The target is a protein from Verrucomicrobiota annotated as containing a type II secretion system protein GspG C-terminal domain. The site is a helical stretch together with a nearby loop and strand, and the binder is a nanobody, numbered sequentially rather than by an antibody scheme. All structures and binding outcomes here are computed, and none comes from an experiment.

Target sequence: MRTLLLLALLVAALPGCKKRPAPEAPASVQPATPPDPQRDLAELSMAVRAYYLSQGKHPATLDDLVQARCIYRLPTAPPGKKYAIDAKKLEAVLVDQ

Starting nanobody: QVQLVESGGGLVQAGGSLRLSCAASGITFDDPFEGWYRQAPGKERELVAGIFITSGKIYYADSVKGRFTISRDNAKNTVYLQMNSLKPEDTAVYYCAAVDFDDEVYDYWGQGTQVTVSS

Predicted starting complex, target first:
Amino acid sequence: MRTLLLLALLVAALPGCKKRPAPEAPASVQPATPPDPQRDLAELSMAVRAYYLSQGKHPATLDDLVQARCIYRLPTAPPGKKYAIDAKKLEAVLVDQ
Amino acid sequence: QVQLVESGGGLVQAGGSLRLSCAASGITFDDPFEGWYRQAPGKERELVAGIFITSGKIYYADSVKGRFTISRDNAKNTVYLQMNSLKPEDTAVYYCAAVDFDDEVYDYWGQGTQVTVSS
């Protein structure tokens, strides 16, 4: 029984999305990392596709990606911008706020 | 025309192993996903393991990590699922799938192969 718990911890790096909540660490404590939309769009788009592949439907919101553990936390968008989901292409896009 | 042909299912005792094969033809997508889903009676279909063919990114469900291994023979366009240390809860119909992300998302499915793990 204890070995099953260790196996669950070992799979934290897999995008095979879990139903478990995100880790309880205070994710709101943000280092001052500048936005990088090229990297963030790539990471978000992979998360959207991982969500679709594991859940059989596109995510409704970006928060769905965190809840399904397809991404650890949402990146911060540049000022005046936000990230959104293109549900038809299953990718993230950067749009005006 | 996309075709997916599965093989390798069967009956096996707990602790045993099986290797599933999925031979694919007609896939011309940019970085398609090819993988295995399973559905047990009364449960929803779930992703087991898969691979993005061009980028090589691999996914495993938590429940199979360390026990199942996905691999691909590019010359044969065949994806394999090596299933080791099988448990009764692995009993399901296993489906090969290919997912096209090039324009609008589209899924292609195999016919399914039964895996039964007896205790």

At the start, the nanobody's Phe33, Tyr37, Leu47, Phe52, Val99 and Phe101 gather around target Leu53, while its CDR3 loop also reaches target Tyr52, Lys88 and Leu90. This design is the current lead until a variant improves on it.

What happens on changing phenylalanine 101 to threonine, in CDR3?

Result: The variant is predicted to bind far worse. Phe101 lies against target Arg49, Leu53 and Leu90, and with threonine no reliable complex emerges. A small, polar side chain probably cannot cover that greasy patch.

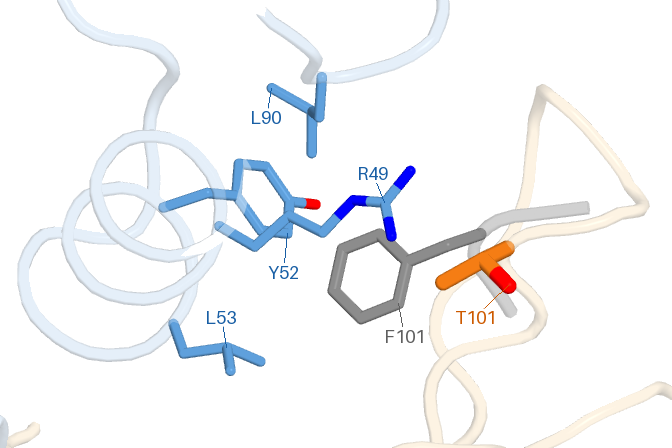
Phenylalanine 101 to threonine, overlaid near target Arg49, Leu53 and Leu90, with the old side chain gray, the new one orange and target residues blue. Here and below, any dashes link polar atoms that lie close in one sampled model; the description keeps to bonds found in a majority of the models.

How about tyrosine 59 to tryptophan, in CDR2, with phenylalanine 101 to tyrosine?

Result: Predicted binding is much worse. Tyr59 rests on target Pro15 in the lead, but this variant has no dependable placement. Either the larger ring at 59 or a hydroxyl beside the target's leucines could be responsible.

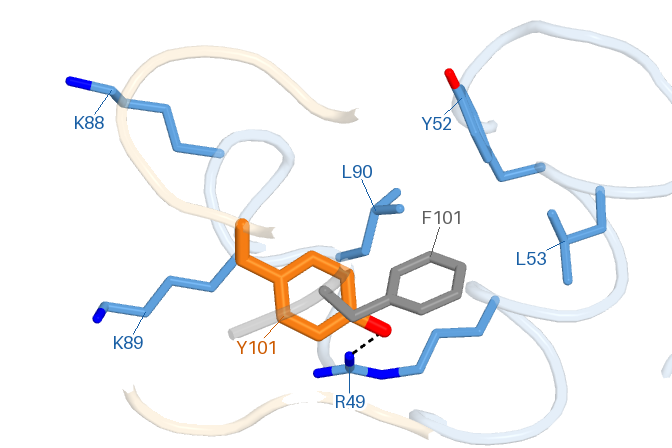
Phenylalanine 101 to tyrosine, near target Arg49, Leu53 and Leu90.

What comes of lysine 57 to arginine, in CDR2, plus aspartate 107 to glycine, in CDR3?

Result: The pair is predicted to bind worse, and its pose is uncertain. In the lead, Lys57 touches target Met46 and Asp107 hydrogen-bonds to target Tyr52. Glycine has no side chain to make that bond, a plausible cost, though arginine may contribute.

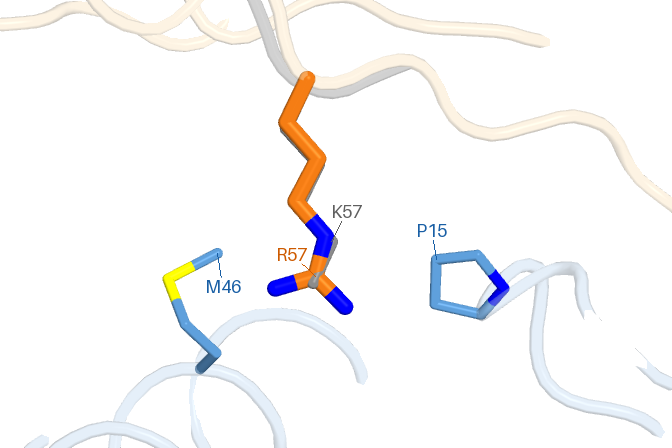
Lysine 57 to arginine, overlaid near target Pro15 and Met46.

And tyrosine 59 to methionine, alone?

Result: This variant is predicted to bind better and becomes the current lead. Position 59 trades target Pro15 for Ala50 and Leu53 on the helix, as the pose shifts and nanobody Leu47 lets go of Leu53. Flexible, nonpolar methionine may fit the helix surface more readily than a rigid ring.

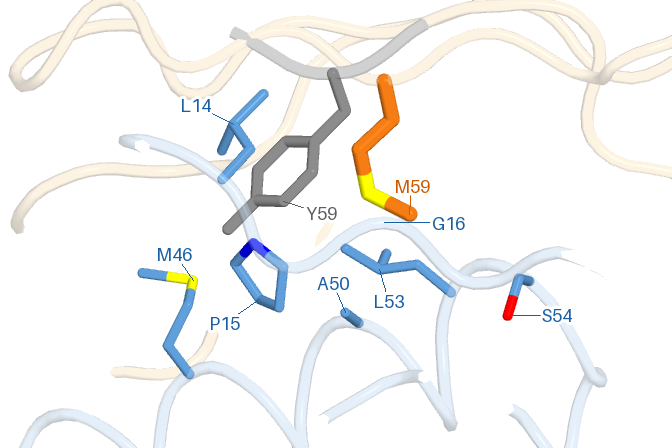
Tyrosine 59 to methionine, with target Pro15, Ala50 and Leu53.

What follows from phenylalanine 33 to tyrosine, in CDR1, with phenylalanine 52 to valine, in CDR2?

Result: The model predicts far worse binding and cannot place the variant confidently. Both rings contact target Leu53 in the lead, and Phe52 also reaches target Leu14 and Met46. Adding a hydroxyl to one and shrinking the other could each disturb this hydrophobic cluster.

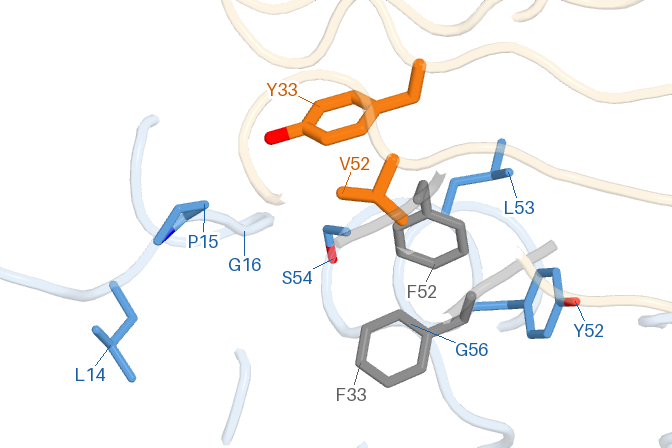
Phenylalanine 33 to tyrosine and phenylalanine 52 to valine, near target Leu14 and Leu53.

How does methionine 59 to tryptophan fare alongside glutamate 104 to tryptophan, in CDR3?

Result: It is predicted to bind much worse, with no trustworthy pose. The mutations replace the methionine on target Ala50 and Leu53, and an acid lying against positively charged target Lys88. Both variants carrying Trp59 fare badly, which suggests crowding, but neither tests it alone.

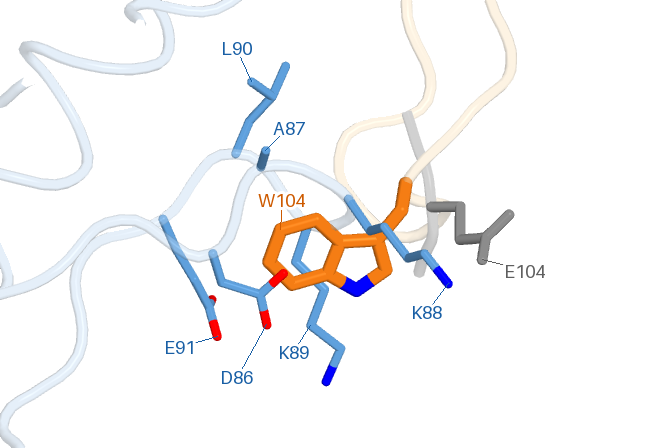
Glutamate 104 to tryptophan, overlaid near target Lys88 and Lys89.

What about phenylalanine 52 to serine with glutamate 104 to lysine?

Result: Far worse binding is predicted, and the complex is again uncertain. Serine offers little to replace the ring on target Leu14, Met46 and Leu53, while lysine would bring a like charge toward target Lys88. Either could explain the loss.

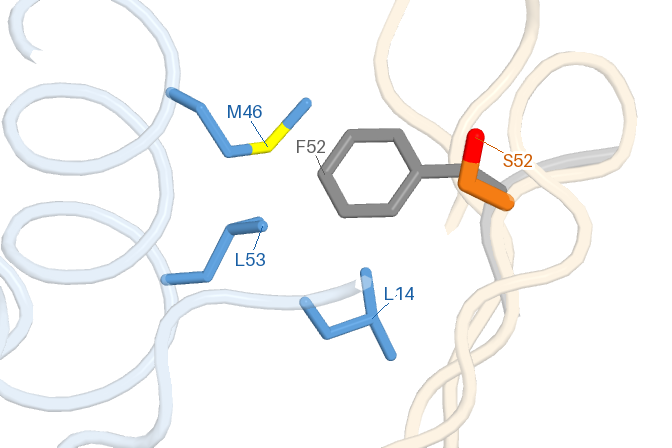
Phenylalanine 52 to serine, overlaid near target Leu14, Met46 and Leu53.

What do glutamate 104 to aspartate and valine 105 to serine do in CDR3?

Result: Together they are predicted to bind far worse, without a settled pose. The lead's Val105 nestles against target Tyr52 and Leu90, and its backbone hydrogen-bonds to that of target Lys88. Serine gives up nonpolar surface and aspartate shortens the acid's reach, but their effects cannot be separated.

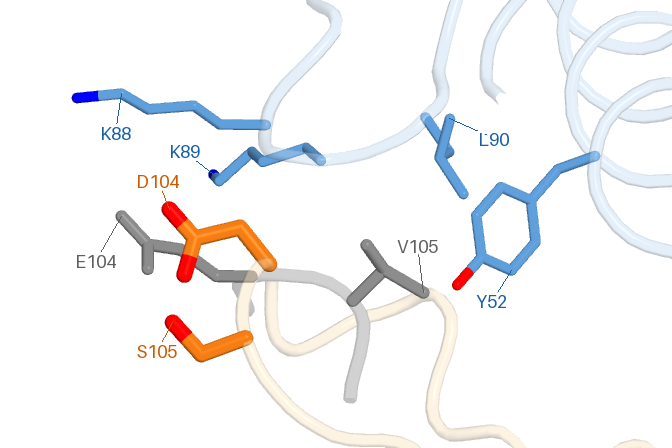
Glutamate 104 to aspartate and valine 105 to serine, overlaid near target Tyr52, Lys88 and Leu90.

What is the effect of aspartate 103 to tyrosine, also in CDR3?

Result: Predicted binding becomes much worse. Asp103 only grazes target Lys88 and Lys89, yet tyrosine leaves no convincing complex. Such light contact does not explain the drop, though the aspartate may supply complementary charge or shape the loop.

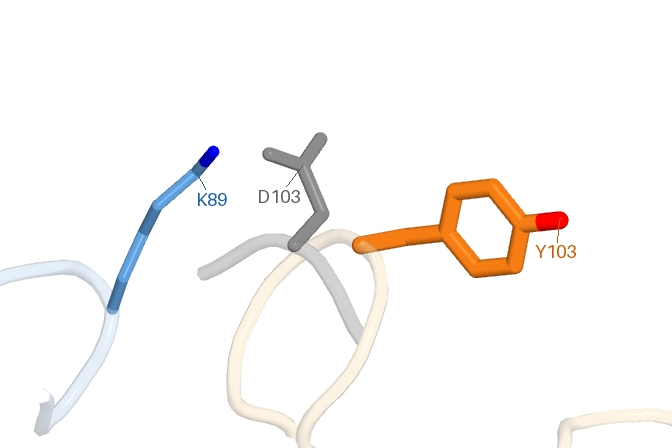
Aspartate 103 to tyrosine, overlaid near target Lys89.

How does the nanobody take glutamate 34 to methionine, in CDR1, with lysine 57 to isoleucine?

Result: It is predicted to bind better, and both mutations join the lead. In a shifted pose, Ile57 keeps the lysine's contacts with target Leu14 and Met46 and adds Ala13, all plausible partners for a nonpolar side chain. Neither residue at 34 steadily touches the target, though an indirect contribution remains possible.

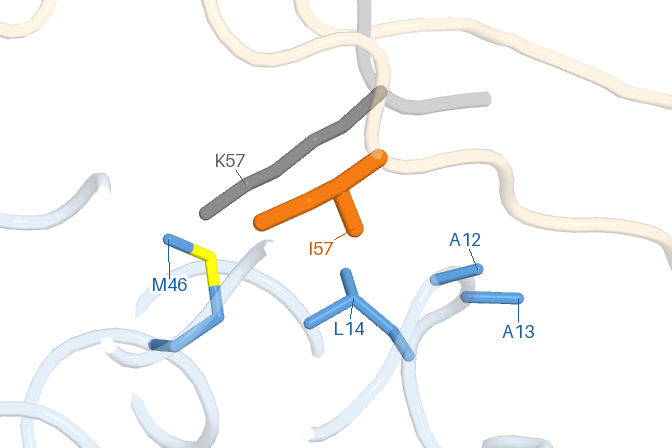
Lysine 57 to isoleucine, with target Ala13, Leu14 and Met46.

What about aspartate 100 to arginine and aspartate 107 to glutamate, both in CDR3?

Result: Better binding is predicted, making this the current lead. Glu107 keeps the hydrogen bond to target Tyr52 but no longer packs against it, and position 100 has no steady contact before or after. The pose moves, and nanobody Val105 loses its backbone bond to target Lys88. These contacts do not account for the gain, and neither mutation can claim it alone.

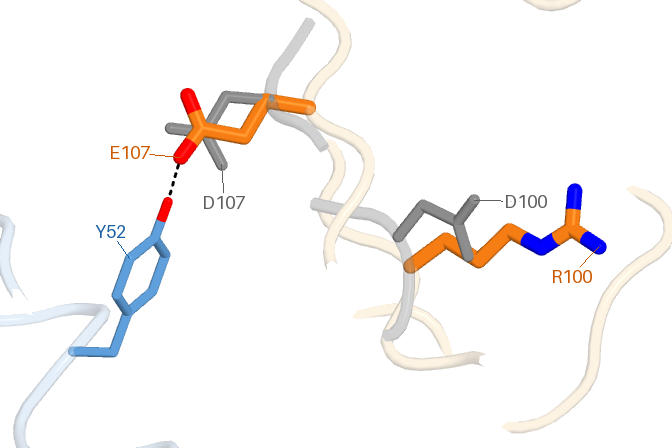
Aspartate 100 to arginine and aspartate 107 to glutamate, with target Tyr52.

What does isoleucine 58 to leucine do in CDR2?

Result: Predicted binding is about the same, so the lead stays. Ile58 has no steady target contact, and leucine merely brushes target Leu14 as the pose shifts. Swapping similar side chains at the margin seems to matter little.

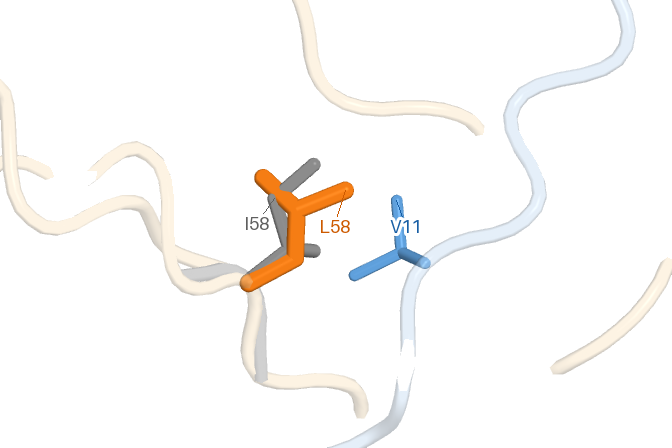
Isoleucine 58 to leucine, overlaid near target Val11.

And proline 32 to tyrosine, in CDR1?

Result: The prediction is essentially unchanged, and the mutation is not kept. Neither residue holds a contact with the target, although the pose shifts and nanobody Met59 slips off target Leu53.

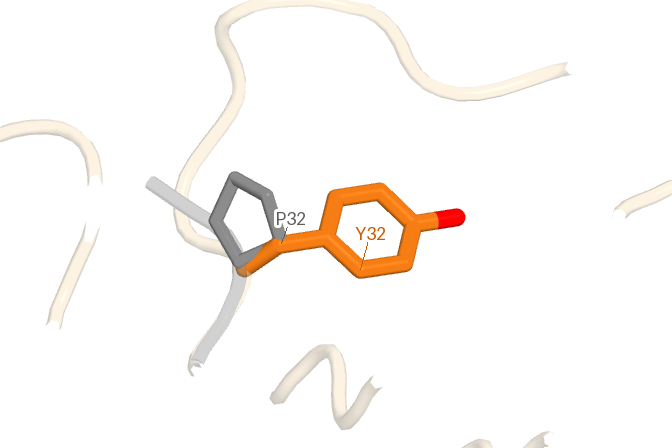
Proline 32 to tyrosine, overlaid with no target residue close enough to draw.

What happens with phenylalanine 101 to isoleucine?

Result: This variant is predicted to bind far worse. Isoleucine still meets target Arg49 and Leu90 but misses Leu53, and in the altered pose nanobody Phe52 loses target Met46. Taken with the threonine variant, this suggests that the position needs the ring's breadth as well as its hydrophobicity.

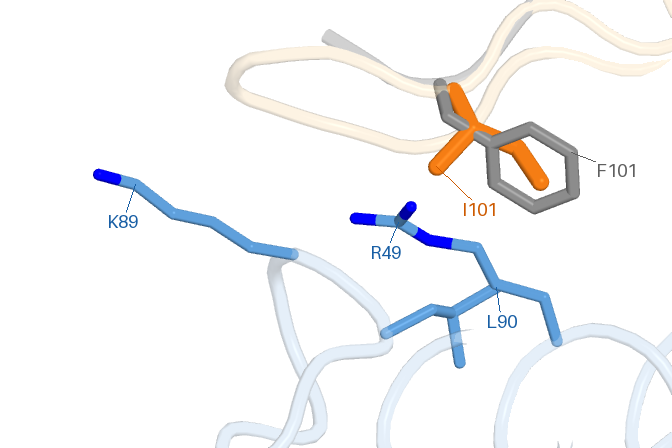
Phenylalanine 101 to isoleucine, overlaid near target Arg49 and Leu90.

How does glutamate 107 to isoleucine compare?

Result: It is predicted to bind worse. Isoleucine packs against target Tyr52 but cannot hydrogen-bond to it, and as the pose shifts nanobody Glu104 parts from target Lys88. A polar partner seems more valuable here than nonpolar contact, consistent with the earlier glycine variant.

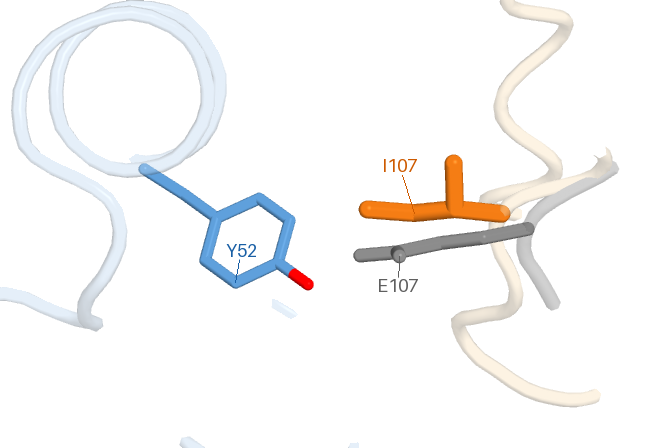
Glutamate 107 to isoleucine, overlaid near target Tyr52.

What of aspartate 30 to serine, in CDR1, with isoleucine 58 to leucine?

Result: The variant is predicted to bind about as well as the lead, and is not adopted. The pose shifts, but neither position steadily touches the target before or after.

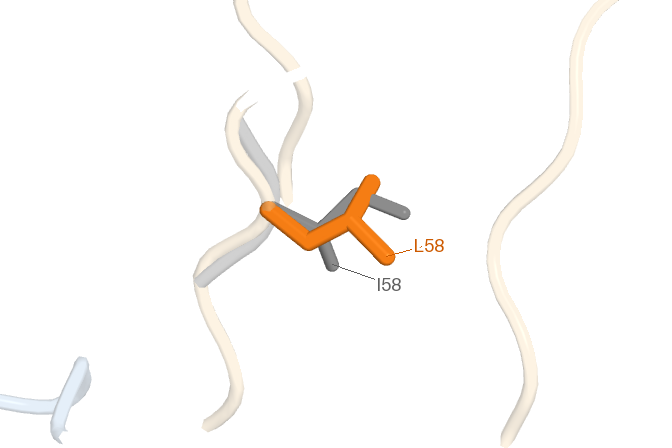
Isoleucine 58 to leucine, overlaid with no target residue in drawing range.

The best design overall carries Met34, Ile57, Met59, Arg100 and Glu107. It is predicted to bind far better than the starting nanobody, with a confidently modelled interface.

Final nanobody: QVQLVESGGGLVQAGGSLRLSCAASGITFDDPFMGWYRQAPGKERELVAGIFITSGIIMYADSVKGRFTISRDNAKNTVYLQMNSLKPEDTAVYYCAAVRFDDEVYEYWGQGTQVTVSS

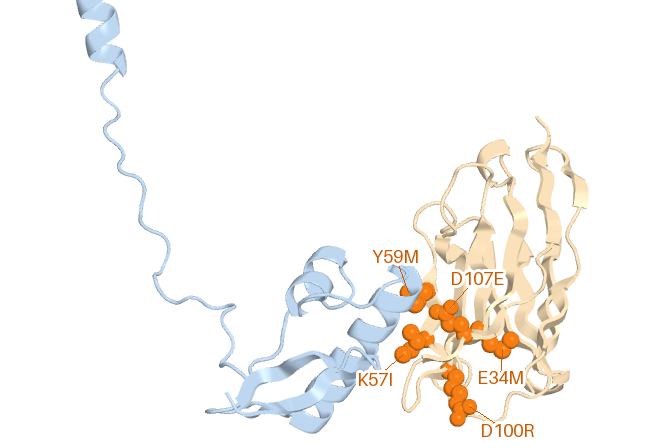
The final complex, with the target pale blue, the nanobody pale orange and the mutated side chains as orange spheres.

So what does this target want? The predictions favor a hydrophobic collar around its Leu53, built from nanobody Phe33, Phe52, Met59, Val99 and Phe101, with Tyr37 hydrogen-bonding to the leucine's backbone. Phenylalanine at 101, which also spans target Arg49 and Leu90, is the clearest preference. Methionine at 59 suits target Ala50, and isoleucine at 57 appears to suit target Met46, though it is only tested in a pair.

At the edge, the predictions favor valine at 105 against target Tyr52 and Leu90, an acid at 107 to hydrogen-bond with Tyr52, and the acids at 103 and 104 near the target's lysines. They argue against threonine or isoleucine at 101, tyrosine at 103 and isoleucine at 107. Tryptophan at 59, a small residue at 52, serine at 105 and replacements for Glu104 also look best avoided, although that evidence comes only from paired mutations.